The target was a TonB C-terminal domain-containing protein from Phenylobacterium.

Target sequence: MIRRAFTISAILLAVATSAGAAEKDAPAKPNGQYVDLAPVALPIVVDGQVINYVFVSTRLQLSATADVIKLRAKEPYFRDALVRAAHKAPFTDPKDYTVVDVPRLQAVLFREASAIAGGKNIKAAVVTAQTPKQRRGLPKPSTSAAAPQVRP

Starting minibinder sequence: MEELKREIRRIIRRLAREGGSSPNAFEDFDRLIRLEHRYYAETGDLPPEFREFQKGGYDVEELIYEALKRRQ

Predicted starting complex, target first:
Amino acid sequence: MIRRAFTISAILLAVATSAGAAEKDAPAKPNGQYVDLAPVALPIVVDGQVINYVFVSTRLQLSATADVIKLRAKEPYFRDALVRAAHKAPFTDPKDYTVVDVPRLQAVLFREASAIAGGKNIKAAVVTAQTPKQRRGLPKPSTSAAAPQVRP
Amino acid sequence: MEELKREIRRIIRRLAREGGSSPNAFEDFDRLIRLEHRYYAETGDLPPEFREFQKGGYDVEELIYEALKRRQ
Repeated sequence: MIRRAFTISAILLAVATSAGAAEKDAPAKPNGQYVDLAPVALPIVVDGQVINYVFVSTRLQLSATADVIKLRAKEPYFRDALVRAAHKAPFTDPKDYTVVDVPRLQAVLFREASAIAGGKNIKAAVVTAQTPKQRRGLPKPSTSAAAPQVRP
Repeated sequence: MEELKREIRRIIRRLAREGGSSPNAFEDFDRLIRLEHRYYAETGDLPPEFREFQKGGYDVEELIYEALKRRQ
């Protein structure tokens, strides 16, 4: 008799904790719908010279109403747009040549991806990993603020 | 300019043909990144061959990426 009371109490506690949460208004969580872009090498450019490159992995977080299947089929075009933007205005971090300028890359990728997908389909662009080609033997970044825009 | 574009095309075709098993794949990829940036700096665009290479995804990029991750 006492063991049945314990079982009922444990079930009631589990039901109480799950009853409010299990159903879910299942909103479009950041991890609900997304497109992962394959890692892509982006140039680190200083004084017009490519001195390193960084493999950058990104994720496009989609709105709840986005057509995930269609947007995942567009992954190569999102990736191409990112690489193209990285040559137009390199994402060099002036303080660390082993990483990209994450905030600016995320803003640019969001804009480019929104243009490809339709503006309301993309909620955010997120950098998920960075892997530099070189971690050592790079120029020191301490003088980059004085660099002129002199081009060859 | 036509020489730069021709060299980029040659490297892309070599990478596509030989893949990540080529003994020159890493050097070819390093050079490709540098030449593509130079091409953009001079013309304001990327050659169509590079855009197709980037969309295609070649095992040489994956090979280099995985090698770098193992050093992490």

All structures and changes in binding described here were predicted by computation, and none was measured.

The first mutant of the binder changed phenylalanine 50 to leucine, arginine 51 to glutamine and glutamine 72 to tyrosine. It ranked far below its parent, the starting design, and could not be placed reliably on the target. The original residues had touched target Val83, paired with Asp80 and hydrogen-bonded to Arg135, respectively, and any of these contacts may have mattered.

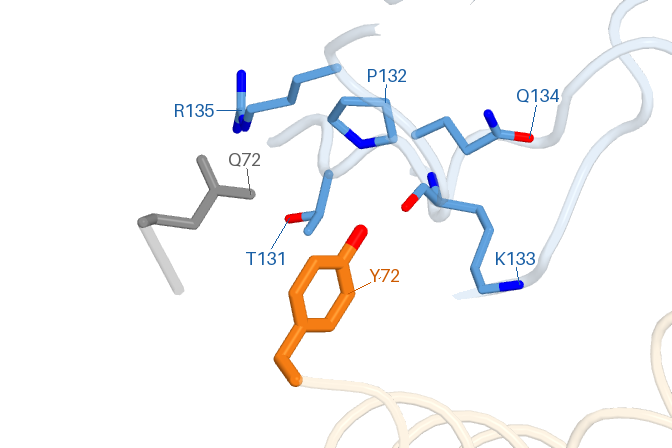
Glutamine 72 to tyrosine, overlaid on the parent near target Thr131 and Arg135, with the old side chain gray, the new one orange and the target's residues blue. Dashes in these pictures mark polar contacts in a single prediction; only those that persist from model to model count as bonds in the text.

Changing leucine 46 to methionine greatly reduced predicted binding. This loop leucine had rested against Arg84 and His87 on a target helix, whereas the mutant had no well-defined binding mode. Both side chains are nonpolar, which suggested that shape or flexibility mattered too.

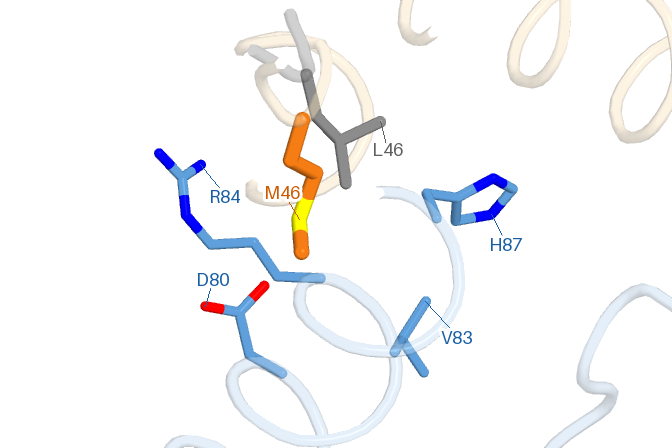
Leucine 46 to methionine, overlaid on the parent near target Arg84 and His87.

Tyrosine 40 to phenylalanine, in the binder's second helix, was predicted to be very harmful. The tyrosine had lain against target His87 and Lys88, and without its hydroxyl the binder's placement became uncertain. That hydroxyl had shown no hydrogen bond to the target, so the contacts did not explain the loss.

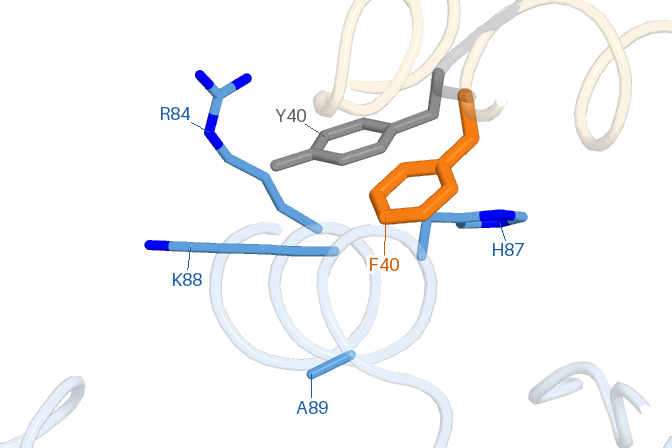
Tyrosine 40 to phenylalanine, overlaid on the parent near target His87 and Lys88.

A mutant combining aspartate 30 to glutamate, arginine 51 to phenylalanine and glutamine 72 to methionine ranked far worse and gave no dependable complex. Binder Asp30 had made a hydrogen bond to target Tyr53 and a salt bridge to Lys133. A longer acid may have fitted poorly, while the other two mutations removed the polar partners of target Asp80 and Arg135.

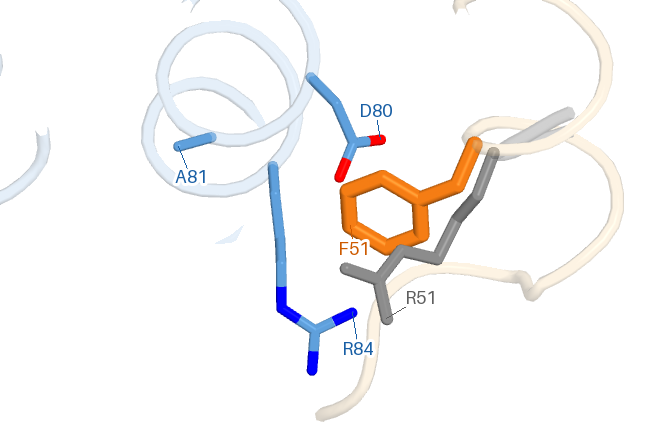
Arginine 51 to phenylalanine, overlaid on the parent near target Asp80 and Arg84.

With tyrosine 65 changed to glutamate, predicted affinity was much lower, and no clear binding mode remained. From the binder's third helix, the ring had covered target Pro39, Phe55 and Thr131. A carboxylate probably suited this largely nonpolar patch poorly, because taking a charge out of water is costly.

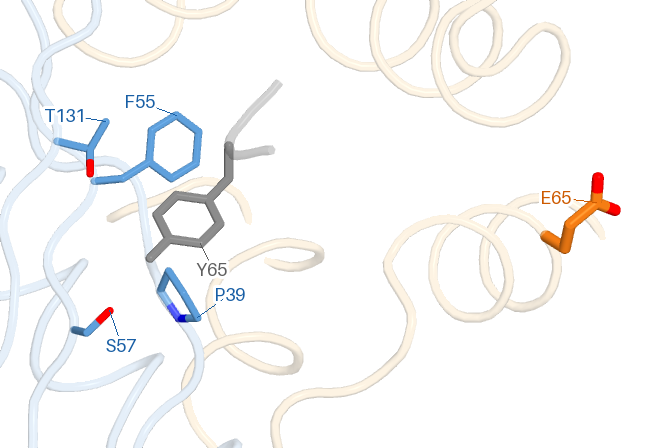
Tyrosine 65 to glutamate, overlaid on the parent near target Pro39, Phe55 and Thr131.

Glutamate 36 to arginine greatly improved predicted binding, and this mutant became the parent. The glutamate, in the second helix, had only grazed target His87. Arginine lay against Val83 and His87 and hydrogen-bonded to both His87 and the Ala41 backbone, so its length and donor groups apparently let it bridge a target helix and strand. Elsewhere, binder Asp59 gained a salt bridge to target Arg79, and binder Glu61 shifted from target Phe55 to Val40. Binder Phe50 and Tyr65 lost touch with target Val83 and Thr131, respectively.

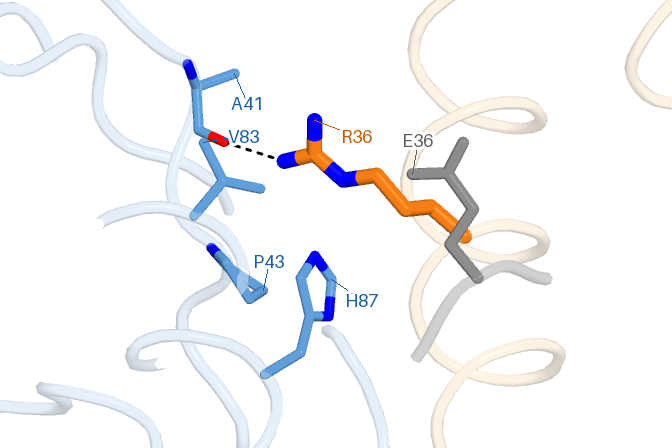
Glutamate 36 to arginine, with target Ala41, Val83 and His87.

Arginine 36 to lysine, leucine 46 to glutamine and lysine 69 to proline together ranked far lower than the new parent, leaving the complex poorly defined. Lysine lacks the branched head that had linked target Ala41 and His87, glutamine made a nonpolar contact polar, and proline could have disrupted the third helix. These effects could not be separated.

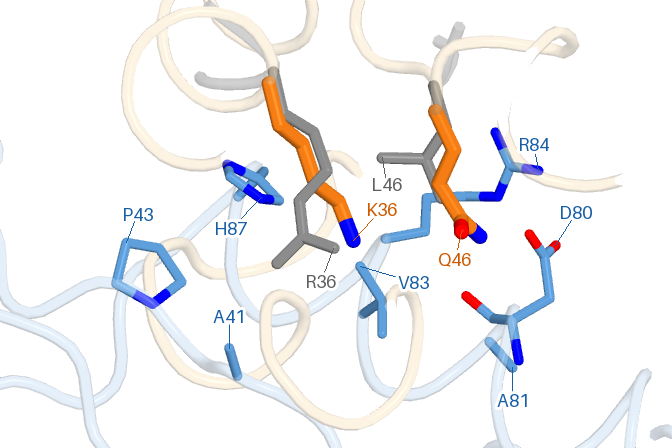
Arginine 36 to lysine and leucine 46 to glutamine, overlaid on the parent near target Ala41, Val83, Arg84 and His87.

Histidine 37 to tryptophan left predicted binding essentially unchanged, and the parent was retained. The larger ring kept contact with target Val45, Val50 and His87, reached Pro90, and exchanged a hydrogen bond to His87 for one to the Gly48 backbone. Gains and losses elsewhere may also have balanced: target Arg79, for example, gained a backbone hydrogen bond with binder Gln54 but lost its salt bridge to binder Asp59.

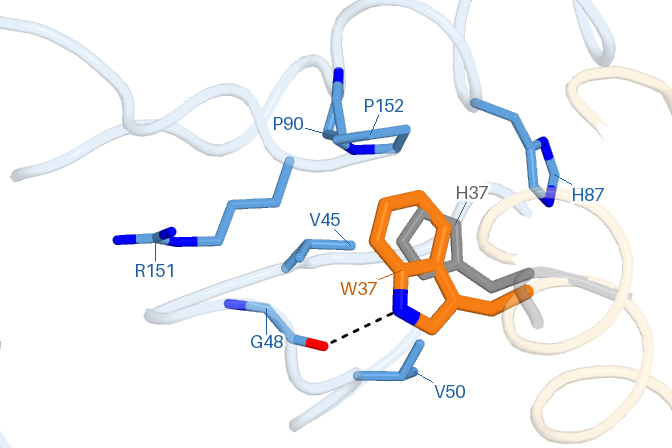
Histidine 37 to tryptophan, with target Val45, Gly48, Val50, His87 and Pro90.

The combination of aspartate 30 to tyrosine, leucine 46 to phenylalanine and isoleucine 64 to leucine was predicted to be harmful. Binder Tyr30 touched target Phe55 and Lys133 but gave up the hydrogen bond to Tyr53 and the salt bridge, while binder Leu64 lost the isoleucine's hold on Phe55. Binder Phe46 preserved the contacts with target Val83, Arg84 and His87. The damage therefore seemed to lie around the target's strands, although no mutation was isolated.

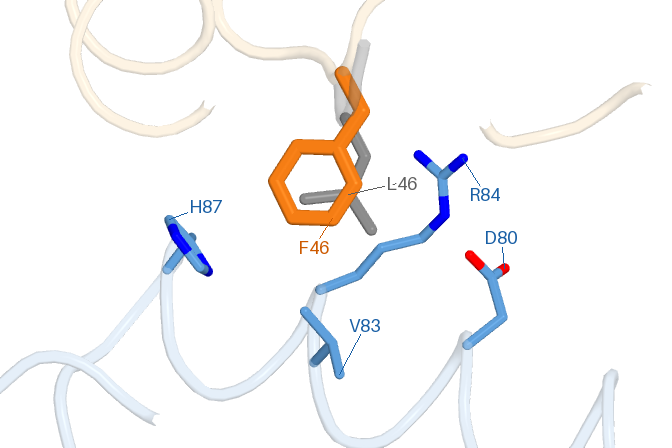
Leucine 46 to phenylalanine, with target Val83, Arg84 and His87.

When histidine 37 to tryptophan was joined by glutamine 54 to serine and glutamate 61 to aspartate, predicted affinity was higher, and all three were carried into a new parent. Binder Trp37 again reached target Pro90 and Gly48. The serine made no lasting contact, and the aspartate kept the glutamate's contacts with target Val40 and the Ala41 backbone. Binder Tyr58 now settled against target Asp80 and Val83, hydrogen-bonding to the former, although binder Arg36 and Gln72 lost hydrogen bonds. Since tryptophan alone had been neutral, the gain presumably required one or both of the shorter side chains.

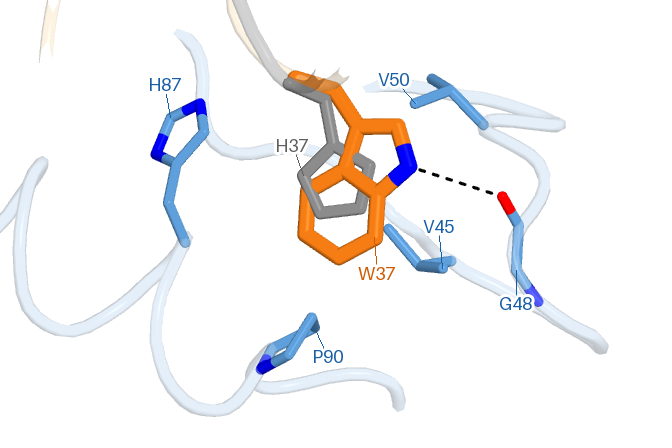
Histidine 37 to tryptophan, among target Val45, Gly48, Val50, His87 and Pro90.

Isoleucine 33 to methionine was predicted to be harmless, but brought no gain and was not kept. This second-helix position stayed against target Tyr53 while losing Ala41, which suggested some latitude in nonpolar shape.

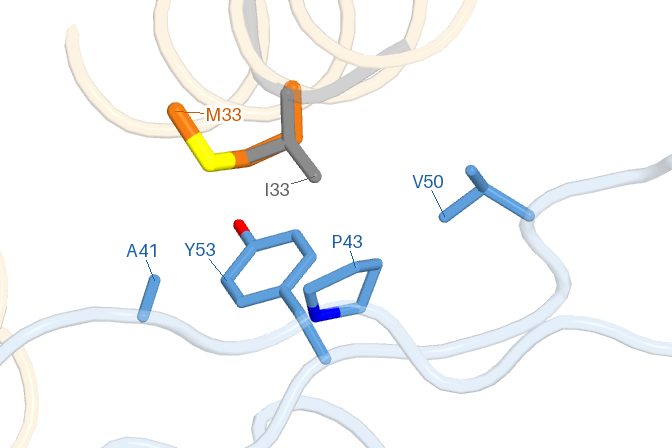
Isoleucine 33 to methionine, with target Ala41 and Tyr53.

A mutant carrying arginine 36 to threonine, phenylalanine 53 to glutamine and glutamine 72 to lysine ranked far worse and had no reliable placement. In the parent, the arginine had leaned on target His87 and the phenylalanine on Pro76, while the glutamine only brushed Arg135. Loss of packing along the target helix was a plausible cause.

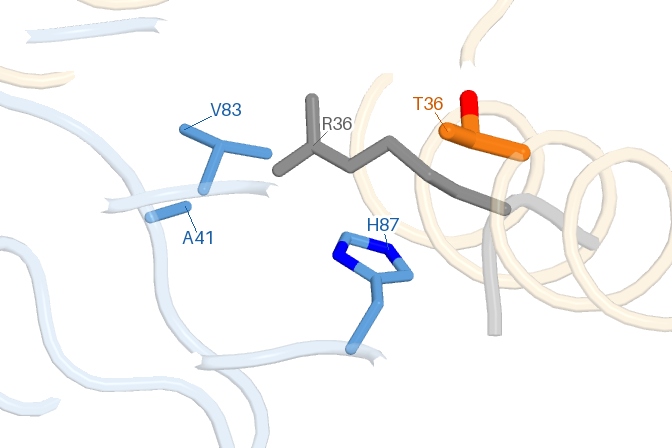
Arginine 36 to threonine, with target Ala41, Val83 and His87.

Changing arginine 36 to lysine, phenylalanine 50 to tryptophan and leucine 68 to glutamine sharply reduced predicted binding. No credible complex emerged. The mutations altered a partner of target His87, enlarged a loop residue that had no stable target contact, and put an amide where leucine had met target Phe55. Any of them could have contributed.

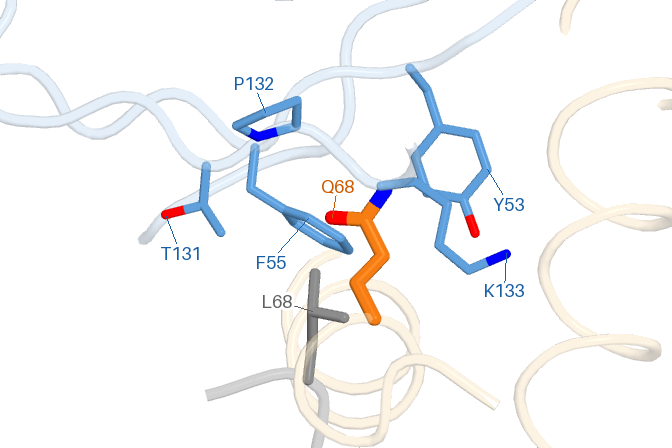
Leucine 68 to glutamine, overlaid on the parent near target Phe55 and Lys133.

With phenylalanine 53 changed to leucine, glutamate 62 to glutamine and tyrosine 65 to arginine, predicted affinity was far lower and the binding mode unresolved. The phenylalanine had touched target Pro76, the glutamate Ala38, and the tyrosine Pro39 and Phe55. Aromatic rings sit well against prolines, so removing both rings may have been costly.

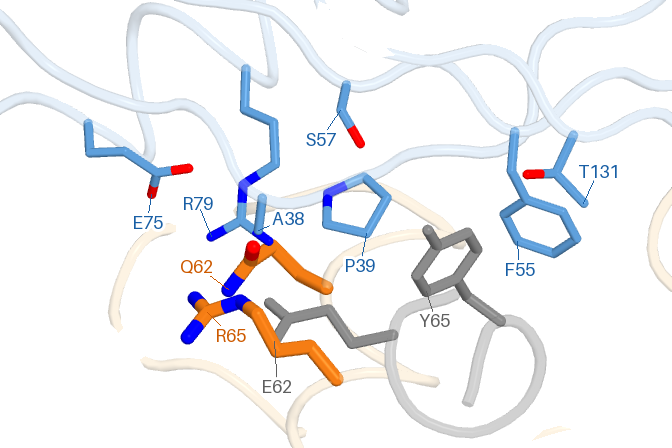
Tyrosine 65 to arginine and glutamate 62 to glutamine, overlaid on the parent near target Ala38, Pro39 and Phe55.

Tryptophan 37 to phenylalanine ranked about level with the parent and was not adopted. Phenylalanine covered the same target residues, Val45, Val50, His87 and Pro90, without the hydrogen bond to Gly48. That bond therefore appeared dispensable.

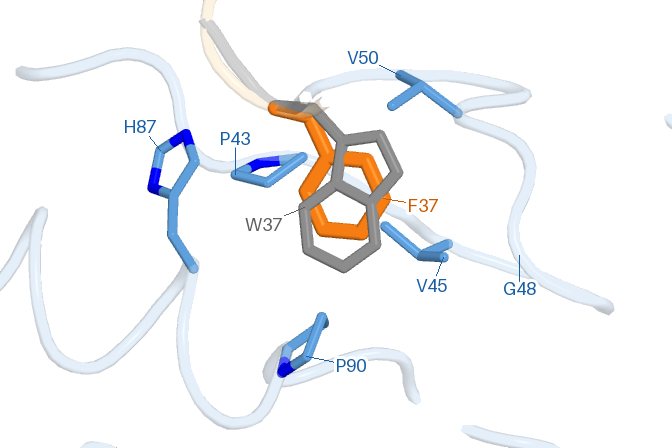
Tryptophan 37 to phenylalanine, with target Val45, Gly48, Val50, His87 and Pro90.

Leucine 46 to arginine was predicted to be severely harmful, and the binder found no settled position. The leucine had lain against target Arg84 and His87, so charge repulsion was possible. Neutral methionine had also fared badly, however, which pointed to a wider intolerance of long, flexible side chains.

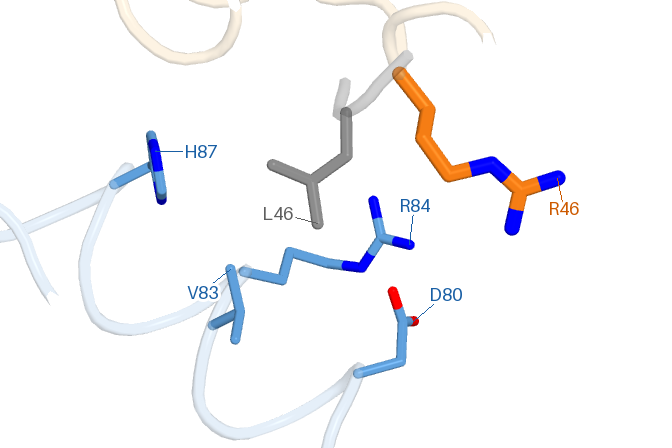
Leucine 46 to arginine, overlaid on the parent near target Arg84 and His87.

Together, arginine 36 to tyrosine, leucine 46 to serine and glutamate 62 to tyrosine ranked far lower. The complex was too uncertain to interpret, but two partners of target His87 had been replaced at once, and a bulky ring stood in for the acid beside target Ala38. Lost packing and crowding were both possible.

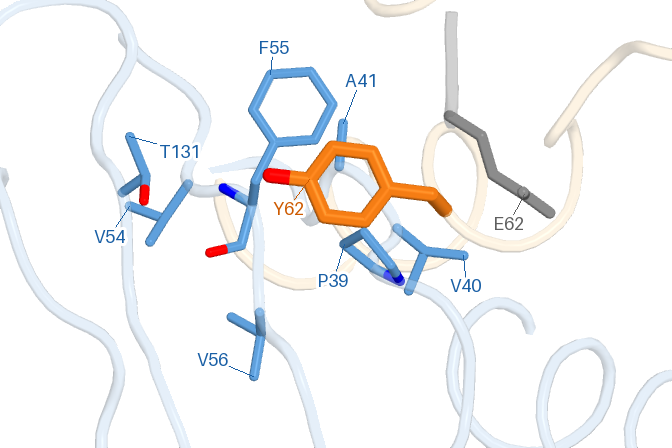
Glutamate 62 to tyrosine, overlaid on the parent near target Pro39, Val40 and Phe55.

Tyrosine 40 to serine, aspartate 45 to valine and leucine 68 to aspartate greatly reduced predicted binding and left no trustworthy complex. They removed the ring against target His87 and Lys88, the acid paired with Arg84, and a nonpolar partner of Phe55. How much each mattered remained unknown.

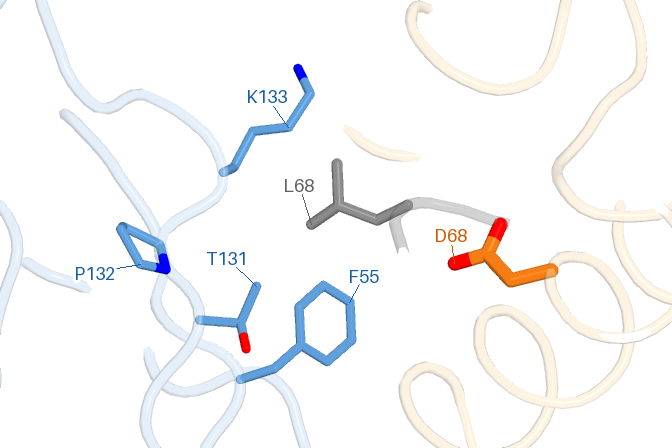
Leucine 68 to aspartate, overlaid on the parent near target Phe55 and Lys133.

The best design overall carried glutamate 36 to arginine, histidine 37 to tryptophan, glutamine 54 to serine and glutamate 61 to aspartate. It ranked far higher than the starting design, and its interface was predicted with confidence.

Final sequence: MEELKREIRRIIRRLAREGGSSPNAFEDFDRLIRLRWRYYAETGDLPPEFREFSKGGYDVDELIYEALKRRQ

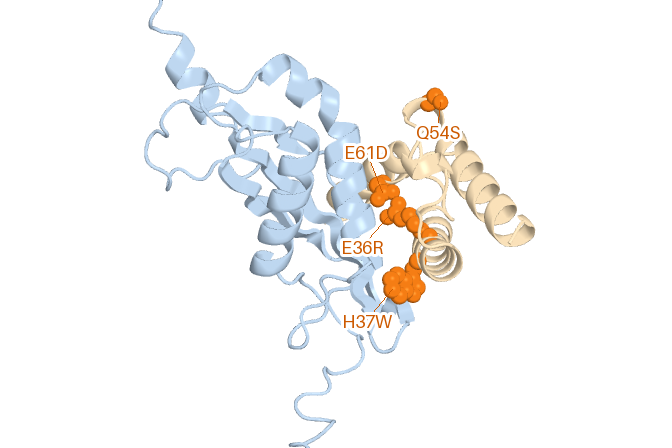
The whole final complex, with the target pale blue, the binder pale orange and the side chains that differ from the start as orange spheres.

Along the target's helical surface, the predictions favored surrounding His87 with binder Arg36, Tyr40 and Leu46. Arginine at 36 gave the only gain traceable to a single mutation, although the final complex retained only its packing against His87. Binder position 37, facing target Val45 and Val50, accepted histidine, tryptophan or phenylalanine. Binder Asp45, Phe53 and Tyr58 met target Arg84, Pro76 and Asp80, respectively, but none was tested alone.

On the target's strands, the favored design covered the patch around Tyr53 and Phe55 with aromatic and nonpolar side chains from binder Phe29, Ile33, Ile64, Tyr65 and Leu68, with methionine tolerated at 33. Binder Asp30 supplied polar links to target Tyr53 and Lys133, and binder Asp61 to the target's Ala41 backbone. The predictions argued most directly against methionine or arginine at binder position 46, phenylalanine at 40 and glutamate at 65. On the weaker evidence of combined mutations, they also disfavored replacing the binder's Arg36 or Asp30, or making its position 68 polar.